The target is a UPF0033 domain-containing protein from Alphaproteobacteria, shown here as what may be a single domain.

Target sequence: MEKTDNETINWFFKLRMSFMTKVVDIIADYVINAEGLLCPMPVLKLAKKATQVEEGAVILLRATDPMSPLDSEHFCGKKGYEFLGVNVQKIENIEVFLIKIRVKNVKK

The starting binder is a 126-residue nanobody: EVQLLESGGGLVQAGDSLRLSCAASGRTSSIALVGWFRQAPGKEREFVAAIYWSFDTAYYADSVKGRFTISRDNAKNTVYLQMNSLKPEDTAIYYCAAIPYGTWYNYNKPESYAYWGQGTQVTVSS

Here is the predicted structure of the unmutated complex.
């Protein structure tokens, strides 16, 4: 599937995605603000949103509870979703976890 | 701007314990996560364990769960790896590594880590 007009276009997009597929470059389709919420609320909000979005959607979860990265990774493993990565920022002496996941295996 | 120095490696027998230390210096306030990796001869660098600098959430490779414990002492700017029930397959150079705040990472990927120690040899004889 590599040398037709449609396959050539797909190959070019795949090549570009390969060069740019770092977590920082993956644009979130949806953002969830769960800052200030304690376990299990951040991952519950993530789970609710994941039932409402399309296949391949990227969700960015913002959380301050330090269990959120581990809980989100576990949730992704359980659902077969992609755990893309974490970014920990320190903003005004508060640690904020930015967590990206990709929803997969969506049933109609 | 962050330096990491491992210590505590050595030669032990199977079933023994060792504790590795990773002393951090420099801009230690920039550290978000500290990890341990290991590399056996002829193999790729393998994730062992990681812990957040500011809190006790830790991650472990399946091969070491229940045997290794990662911990921290921020007053000493030091992270420890307690290795119990050592096996010959644990033989490797053990590296300490750190991820600063503000970068995207997966804790189990070496390319996510910006700072690396020189390594300390652990040899487990049968």

Residues are numbered sequentially along each chain, without an antibody numbering scheme. All structures and effects on binding described here are computed, and none is measured.

The binder's CDR3 lies along the target strand running from L84 to K90, with Y101, G102 and Y105 hydrogen-bonding to that strand or to nearby E95. Binder W104 reaches across to the target's helical V23 and V24, and binder Y107 meets target E73. From CDR2, Y52, S54, F55 and Y59 cover a neighbouring patch formed by the target's P66, L70, E95 and F97. Each round mutates the incumbent, the best design so far.

## Round 1: Y52→R/F55→L

Both mutations are in CDR2, where Y52 rests on target F97 and F55 on target P66, E95 and F97. The binder bearing them is predicted to underperform the incumbent by a wide margin.

R52 still touches F97 and adds a salt bridge to E95, but L55 reaches only P66. In CDR3, Y101 loses target Q89, and G102 its hydrogen bond to target N87. The new charge pair apparently cannot make up for these losses, though the two mutations' shares are unknown.

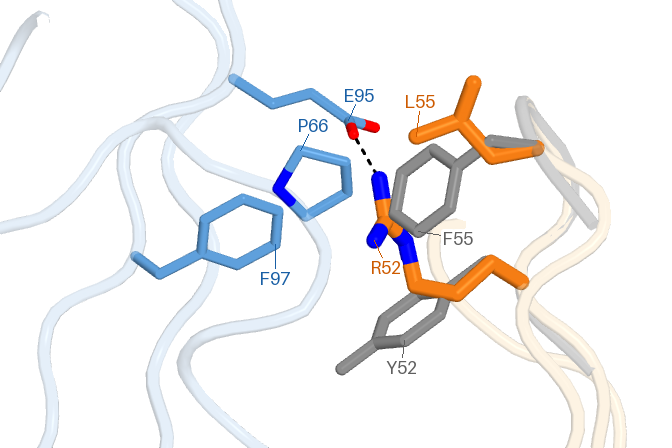
Y52→R/F55→L beside target P66, E95 and F97, with the old binder laid onto the new pose, old side chains gray, new ones orange and target residues blue. Each close-up shows one of several predicted models, with close polar atoms joined by dashes; the text counts only contacts that most of the models share.

## Round 2: G102→K/Y105→P

G102 hydrogen-bonds through its backbone to target N87 and V88. Y105 pairs backbones with target V86 and lies against V86, N87 and V88. With these mutations in place, the binder is expected to fall far behind the incumbent.

The variant cannot be placed reliably on the target. Proline has no backbone NH, and lysine lacks glycine's conformational freedom, so either could upset the strand pairing.

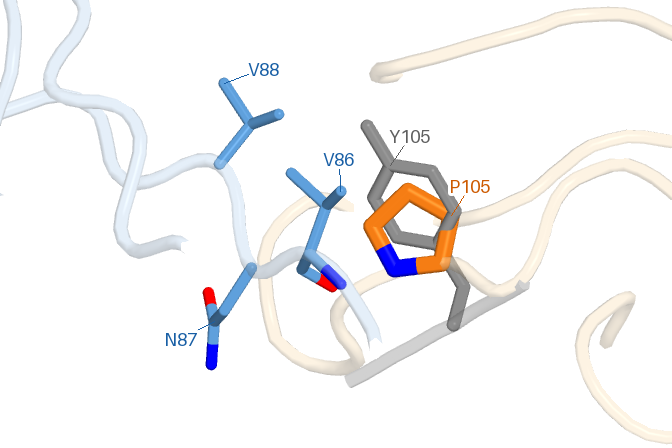
Y105→P near target V86, N87 and V88, with the variant laid onto the earlier pose.

## Round 3: T57→I

T57, in CDR2, only grazes target P66 and M67. For the T57→I variant, we'd expect binding to be stronger than the incumbent's.

I57 settles against both residues. Proline and methionine offer a nonpolar surface, which a larger hydrocarbon side chain probably covers better than threonine does. T57→I is carried forward.

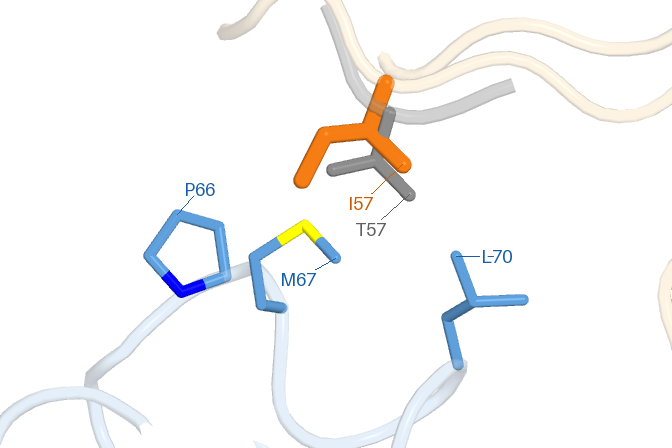
T57→I with target P66, M67 and L70.

## Round 4: S54→R

S54, in CDR2, hydrogen-bonds to target E95. When introduced into this binder, S54→R has no clear effect on predicted binding.

R54 lies against E95 and forms a salt bridge with it, but also comes close to the target's positively charged K90. Attraction and repulsion may cancel. S54 stays.

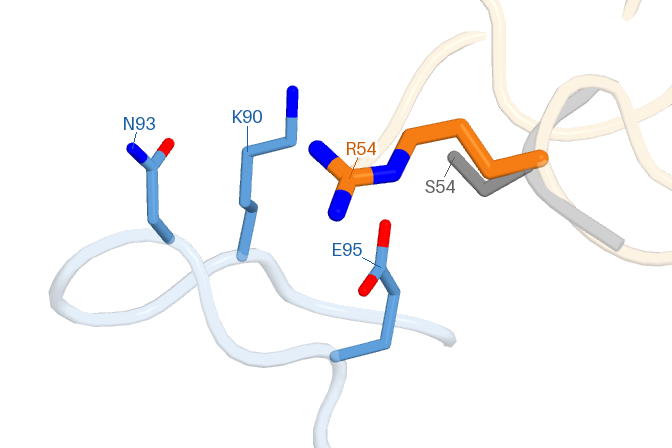
S54→R with target K90, N93 and E95.

## Round 5: F55→D/Y101→E

F55 covers target P66, E95 and F97. Y101 stretches over target V88, Q89, K90 and E95, hydrogen-bonding to the last. The binder with both mutations is a much weaker predicted hit than the incumbent.

No dependable binding geometry emerges. Two aromatic rings give way to carboxylates at positions that face acidic E95, so lost packing and charge repulsion are both plausible causes.

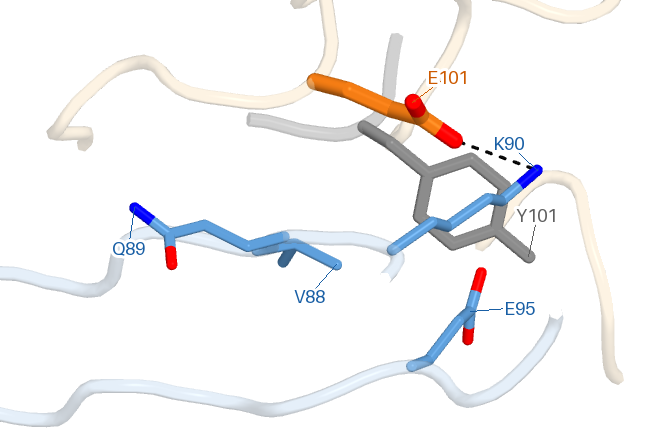
Y101→E with target V88, Q89, K90 and E95.

## Round 6: N106→S

N106, in CDR3, hydrogen-bonds to the backbone of target L84. Introducing N106→S decreases the binder's predicted affinity.

S106 merely brushes L84 and G85. Serine may be too short to engage this end of the strand as asparagine does.

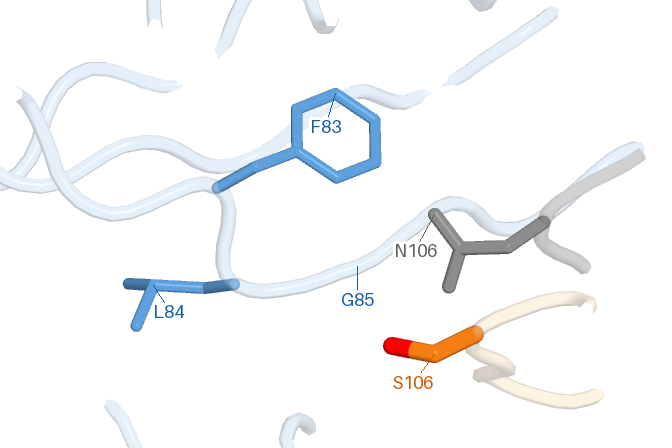
N106→S with target F83, L84 and G85.

## Round 7: Y59→V/Y105→D

Y59 leans on target L70, in a helix, while Y105 lies along target V86, N87 and V88. The binder bearing this pair is predicted to perform far below the incumbent.

Its placement is too uncertain to read contacts from. Aspartate would be a poor cover for the strand's two valines, although this round cannot separate that from the change at 59.

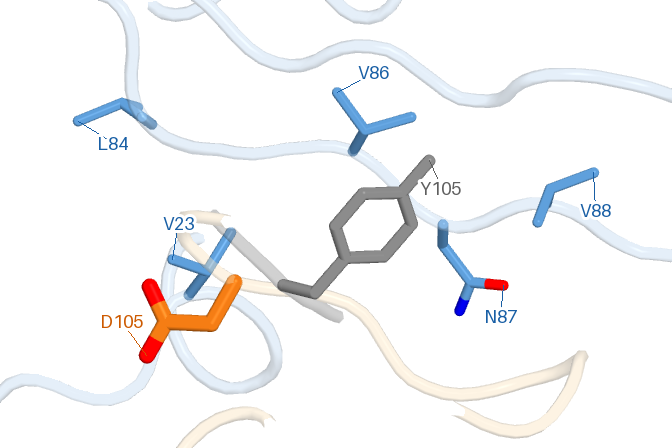
Y105→D near target V86, N87 and V88, with the variant laid onto the earlier pose.

## Round 8: Y59→I

Y59's one contact is with target L70. With Y59→I in place, the binder is expected to match the incumbent.

I59 keeps that contact, suggesting that the leucine needs neither a ring nor a hydroxyl from its partner. It also shifts suspicion in round 7 toward Y105→D. Y59 stays.

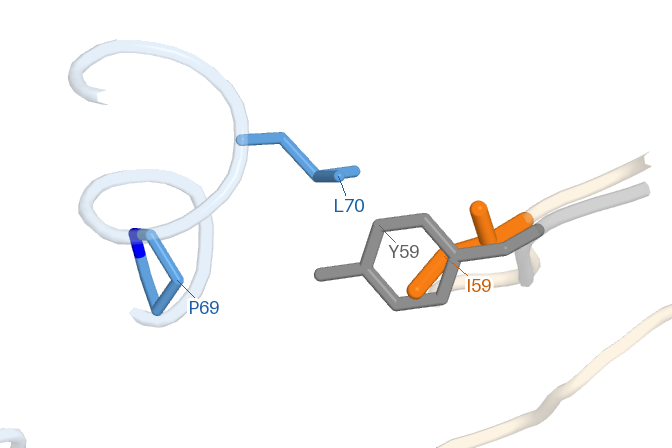
Y59→I with target P69 and L70.

## Round 9: N106→G

This mutation removes the side chain that hydrogen-bonds to the backbone of target L84. For the N106→G variant, we'd expect weaker binding than the incumbent's.

G106 is left with only a faint contact to target F19. Both small replacements now trail asparagine, perhaps through reduced contact with the strand or a change in the loop's preferred shape.

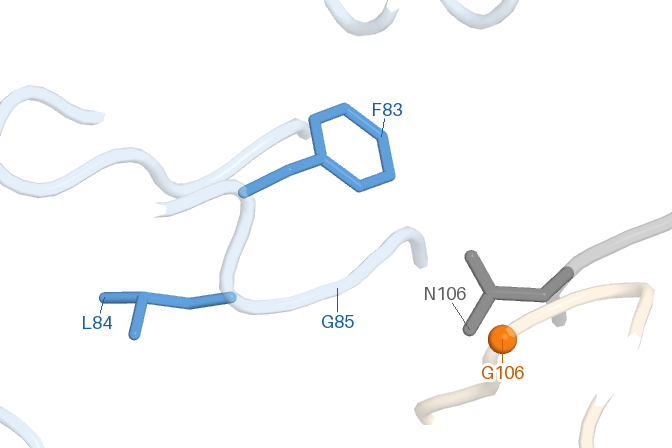
N106→G with target F83, L84 and G85.

## Round 10: G102→L/Y105→H

G102 bonds to target N87 and V88, and Y105 pairs with V86 while covering V86 through V88. When introduced together, these mutations severely impair predicted binding.

Both backbone pairings survive. L102 touches target Q89 and H105 adds a hydrogen bond to V86's backbone, while binder A32 and W104 pick up target V88 and L60, respectively. However, the bond to N87 is gone, and H105 rests on V86 alone. A close fit along the strand seems to matter more than the scattered gains.

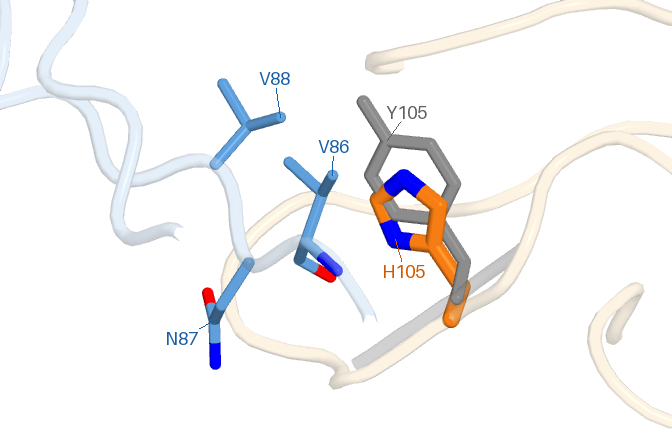
Y105→H with target V86, N87 and V88.

## Round 11: A32→V/Y107→H

A32, in CDR1, only just reaches target V88. Y107, in CDR3, hydrogen-bonds to target E73 in the starting model but hardly meets it in the incumbent's. The binder with both mutations is a stronger predicted hit than the incumbent.

V32 sits against V88 and H107 hydrogen-bonds to E73. Better nonpolar filling, a better-placed donor or both could be responsible. N106 loses its bond to target L84, so that bond is apparently dispensable in this setting. Both mutations are carried forward.

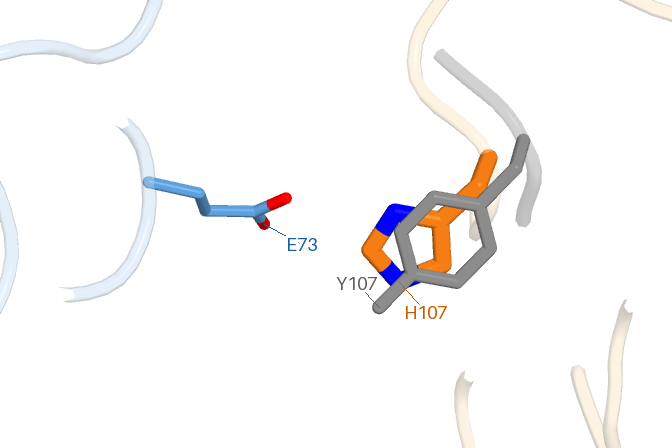
Y107→H with target E73.

## Round 12: T103→S

T103, in CDR3, skims target V86, N87 and V88. Introducing T103→S leaves predicted affinity essentially unchanged.

S103 skims the same residues, so threonine's methyl group probably adds little. T103 stays.

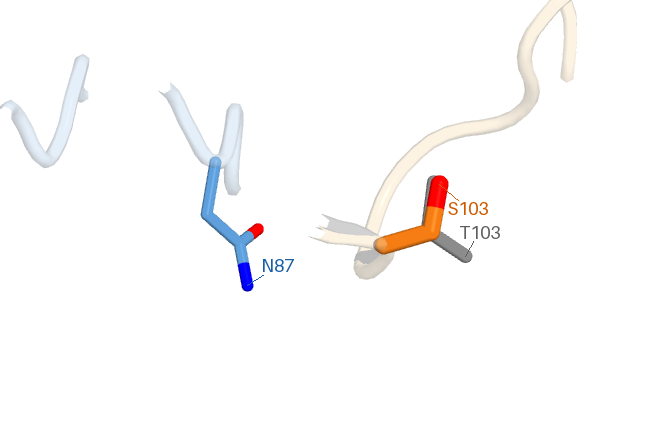
T103→S with target N87.

## Round 13: I57→L/T103→E

I57 rests on target P66 and M67, and T103 lightly touches target V86 through V88. The binder bearing these mutations is predicted to underperform the incumbent.

L57 keeps M67 but loses P66, and E103 makes only slight contact with V86 and N87. Isoleucine's branching may suit the P66 patch better, though the added charge could also contribute.

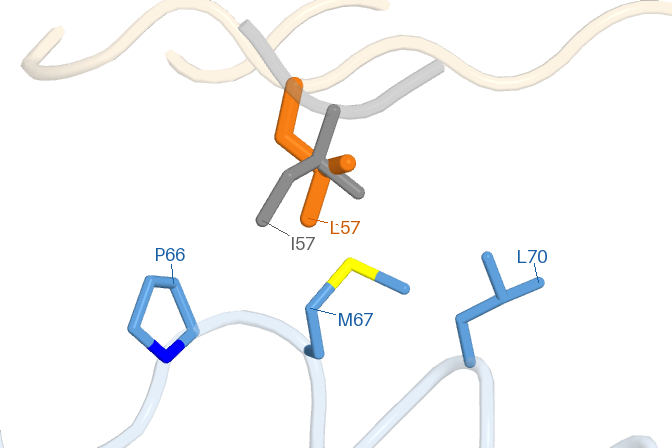
I57→L with target P66, M67 and L70.

## Round 14: Y59→F/W104→M

Y59 touches target L70. W104 spans target V23, V24, G85, V86, N87, L98 and K100. With both mutations in place, the binder is expected to underperform the incumbent badly.

F59 retains L70. M104 loses V23 and L98, and binder G102 loses its hydrogen bonds to the strand. Since position 59 has already tolerated a larger change, the missing tryptophan is the likelier cause.

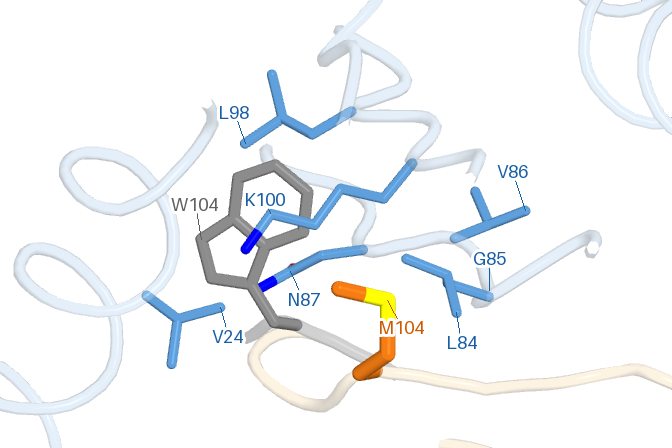
W104→M with target V24, G85, V86, N87, L98 and K100.

## Round 15: W104→Q

Here W104, which bridges the target's V23/V24 helix and the neighbouring strands, changes alone. For this variant, we'd expect binding to be far weaker than the incumbent's.

Q104 hydrogen-bonds to the backbone of target L84 but lies against only V24 and G85. This largely nonpolar site appears to need the broad indole ring, which neither glutamine nor methionine can imitate.

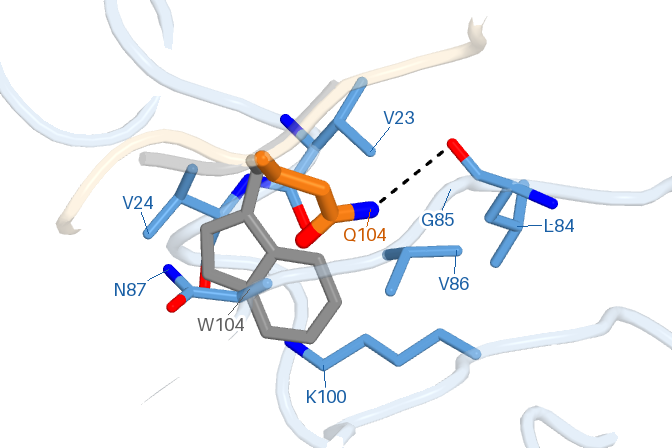
W104→Q with target V23, V24, G85, V86, N87 and K100.

## Round 16: Y59→T/Y105→W

Y59 contacts target L70. Y105 pairs backbones with target V86 and now covers V86 and V88. When introduced into this binder, the pair makes little difference to predicted binding.

T59 still meets L70. W105 preserves the pairing and both valine contacts, and adds a hydrogen bond to V86's backbone. One large aromatic seems able to stand in for another. Neither mutation is kept.

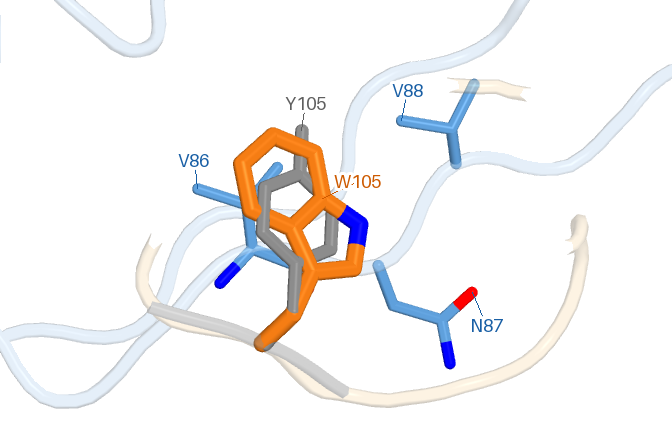
Y105→W with target V86, N87 and V88.

## Round 17: Y59→I/Y105→K

Again the starting contacts are Y59 on target L70, and Y105 on target V86 and V88. The binder with these mutations is a far weaker predicted hit than the incumbent.

I59 holds L70. K105 keeps the backbone pairing but covers neither valine, and G102 loses its bond to target N87, although W104 gains target I99. Y59→I alone was neutral on an earlier incumbent, which points to the loss of the ring at 105.

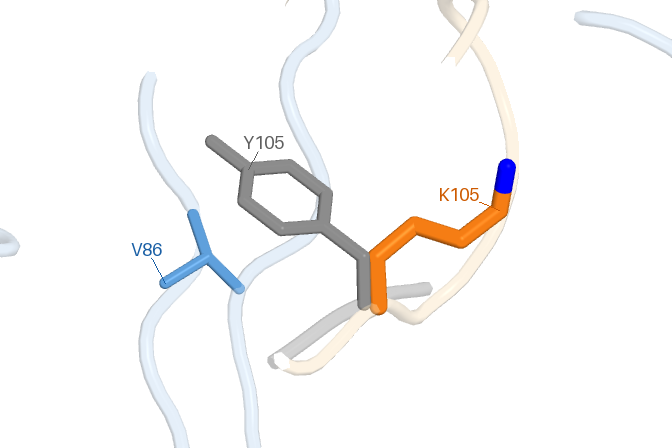
Y105→K with target V86, with the old binder laid onto the new pose.

## Round 18: F55→M/N106→D

F55 rests on target P66 and F97, while N106 now only brushes target F83, L84 and G85. Introducing the pair lowers the binder's predicted affinity.

M55 keeps P66 but loses F97, and D106 brings a negative charge near target E73. Either could account for the decline, which a new hydrogen bond from binder N108 to E73 does not offset.

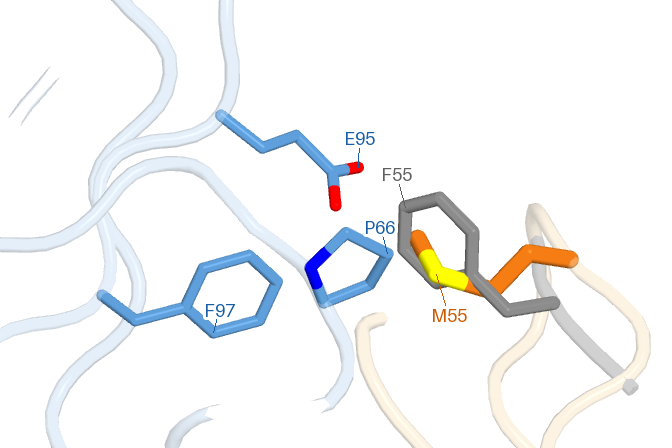
F55→M with target P66, E95 and F97.

## The resulting design

The best design overall is the round 11 incumbent, carrying A32→V/T57→I/Y107→H. It is predicted to bind far better than the starting nanobody, with a confidently modelled interface.

Final sequence: EVQLLESGGGLVQAGDSLRLSCAASGRTSSIVLVGWFRQAPGKEREFVAAIYWSFDIAYYADSVKGRFTISRDNAKNTVYLQMNSLKPEDTAIYYCAAIPYGTWYNHNKPESYAYWGQGTQVTVSS

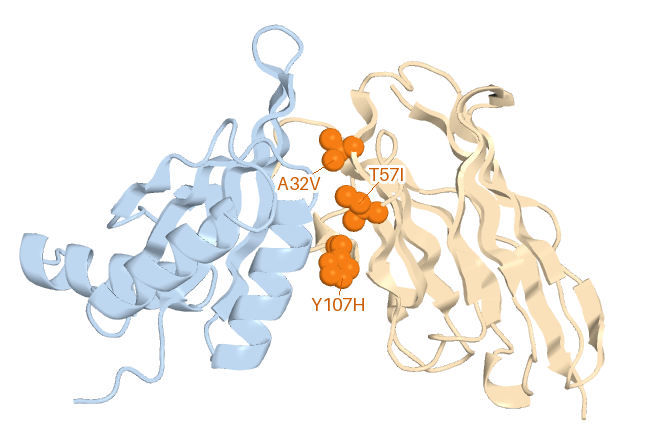
The whole final complex, with the target pale blue, the binder pale orange and the side chains that differ from the start as orange spheres.

## What this target wants

The predictions favor a CDR3 fitted closely along the target's V86–V88 strand, with backbone hydrogen bonds from binder positions 102 and 105. The clearest side-chain requirement is tryptophan at 104, bridging to target V23, V24 and L98. They also favor a large aromatic, tyrosine or tryptophan, at 105 to cover target V86 and V88. Binder G102, Y101 and F55 are best retained, although each was only replaced alongside another mutation.

Around this core, the modelled gains come from firming up marginal contacts: isoleucine at 57 against target P66 and M67, and the combination of valine at 32 against target V88 with histidine at 107 bonding to target E73. Position 59 accepts varied partners for target L70, and 54 and 103 each tolerate a substitution without benefit.

The predictions argue against smaller side chains at 104 or 106, proline or charged residues at 105, and acidic residues facing target E73 or E95. They also discourage giving up aromatic coverage for a salt bridge or an extra hydrogen bond, since none of the variants making that trade is expected to bind as well as its incumbent.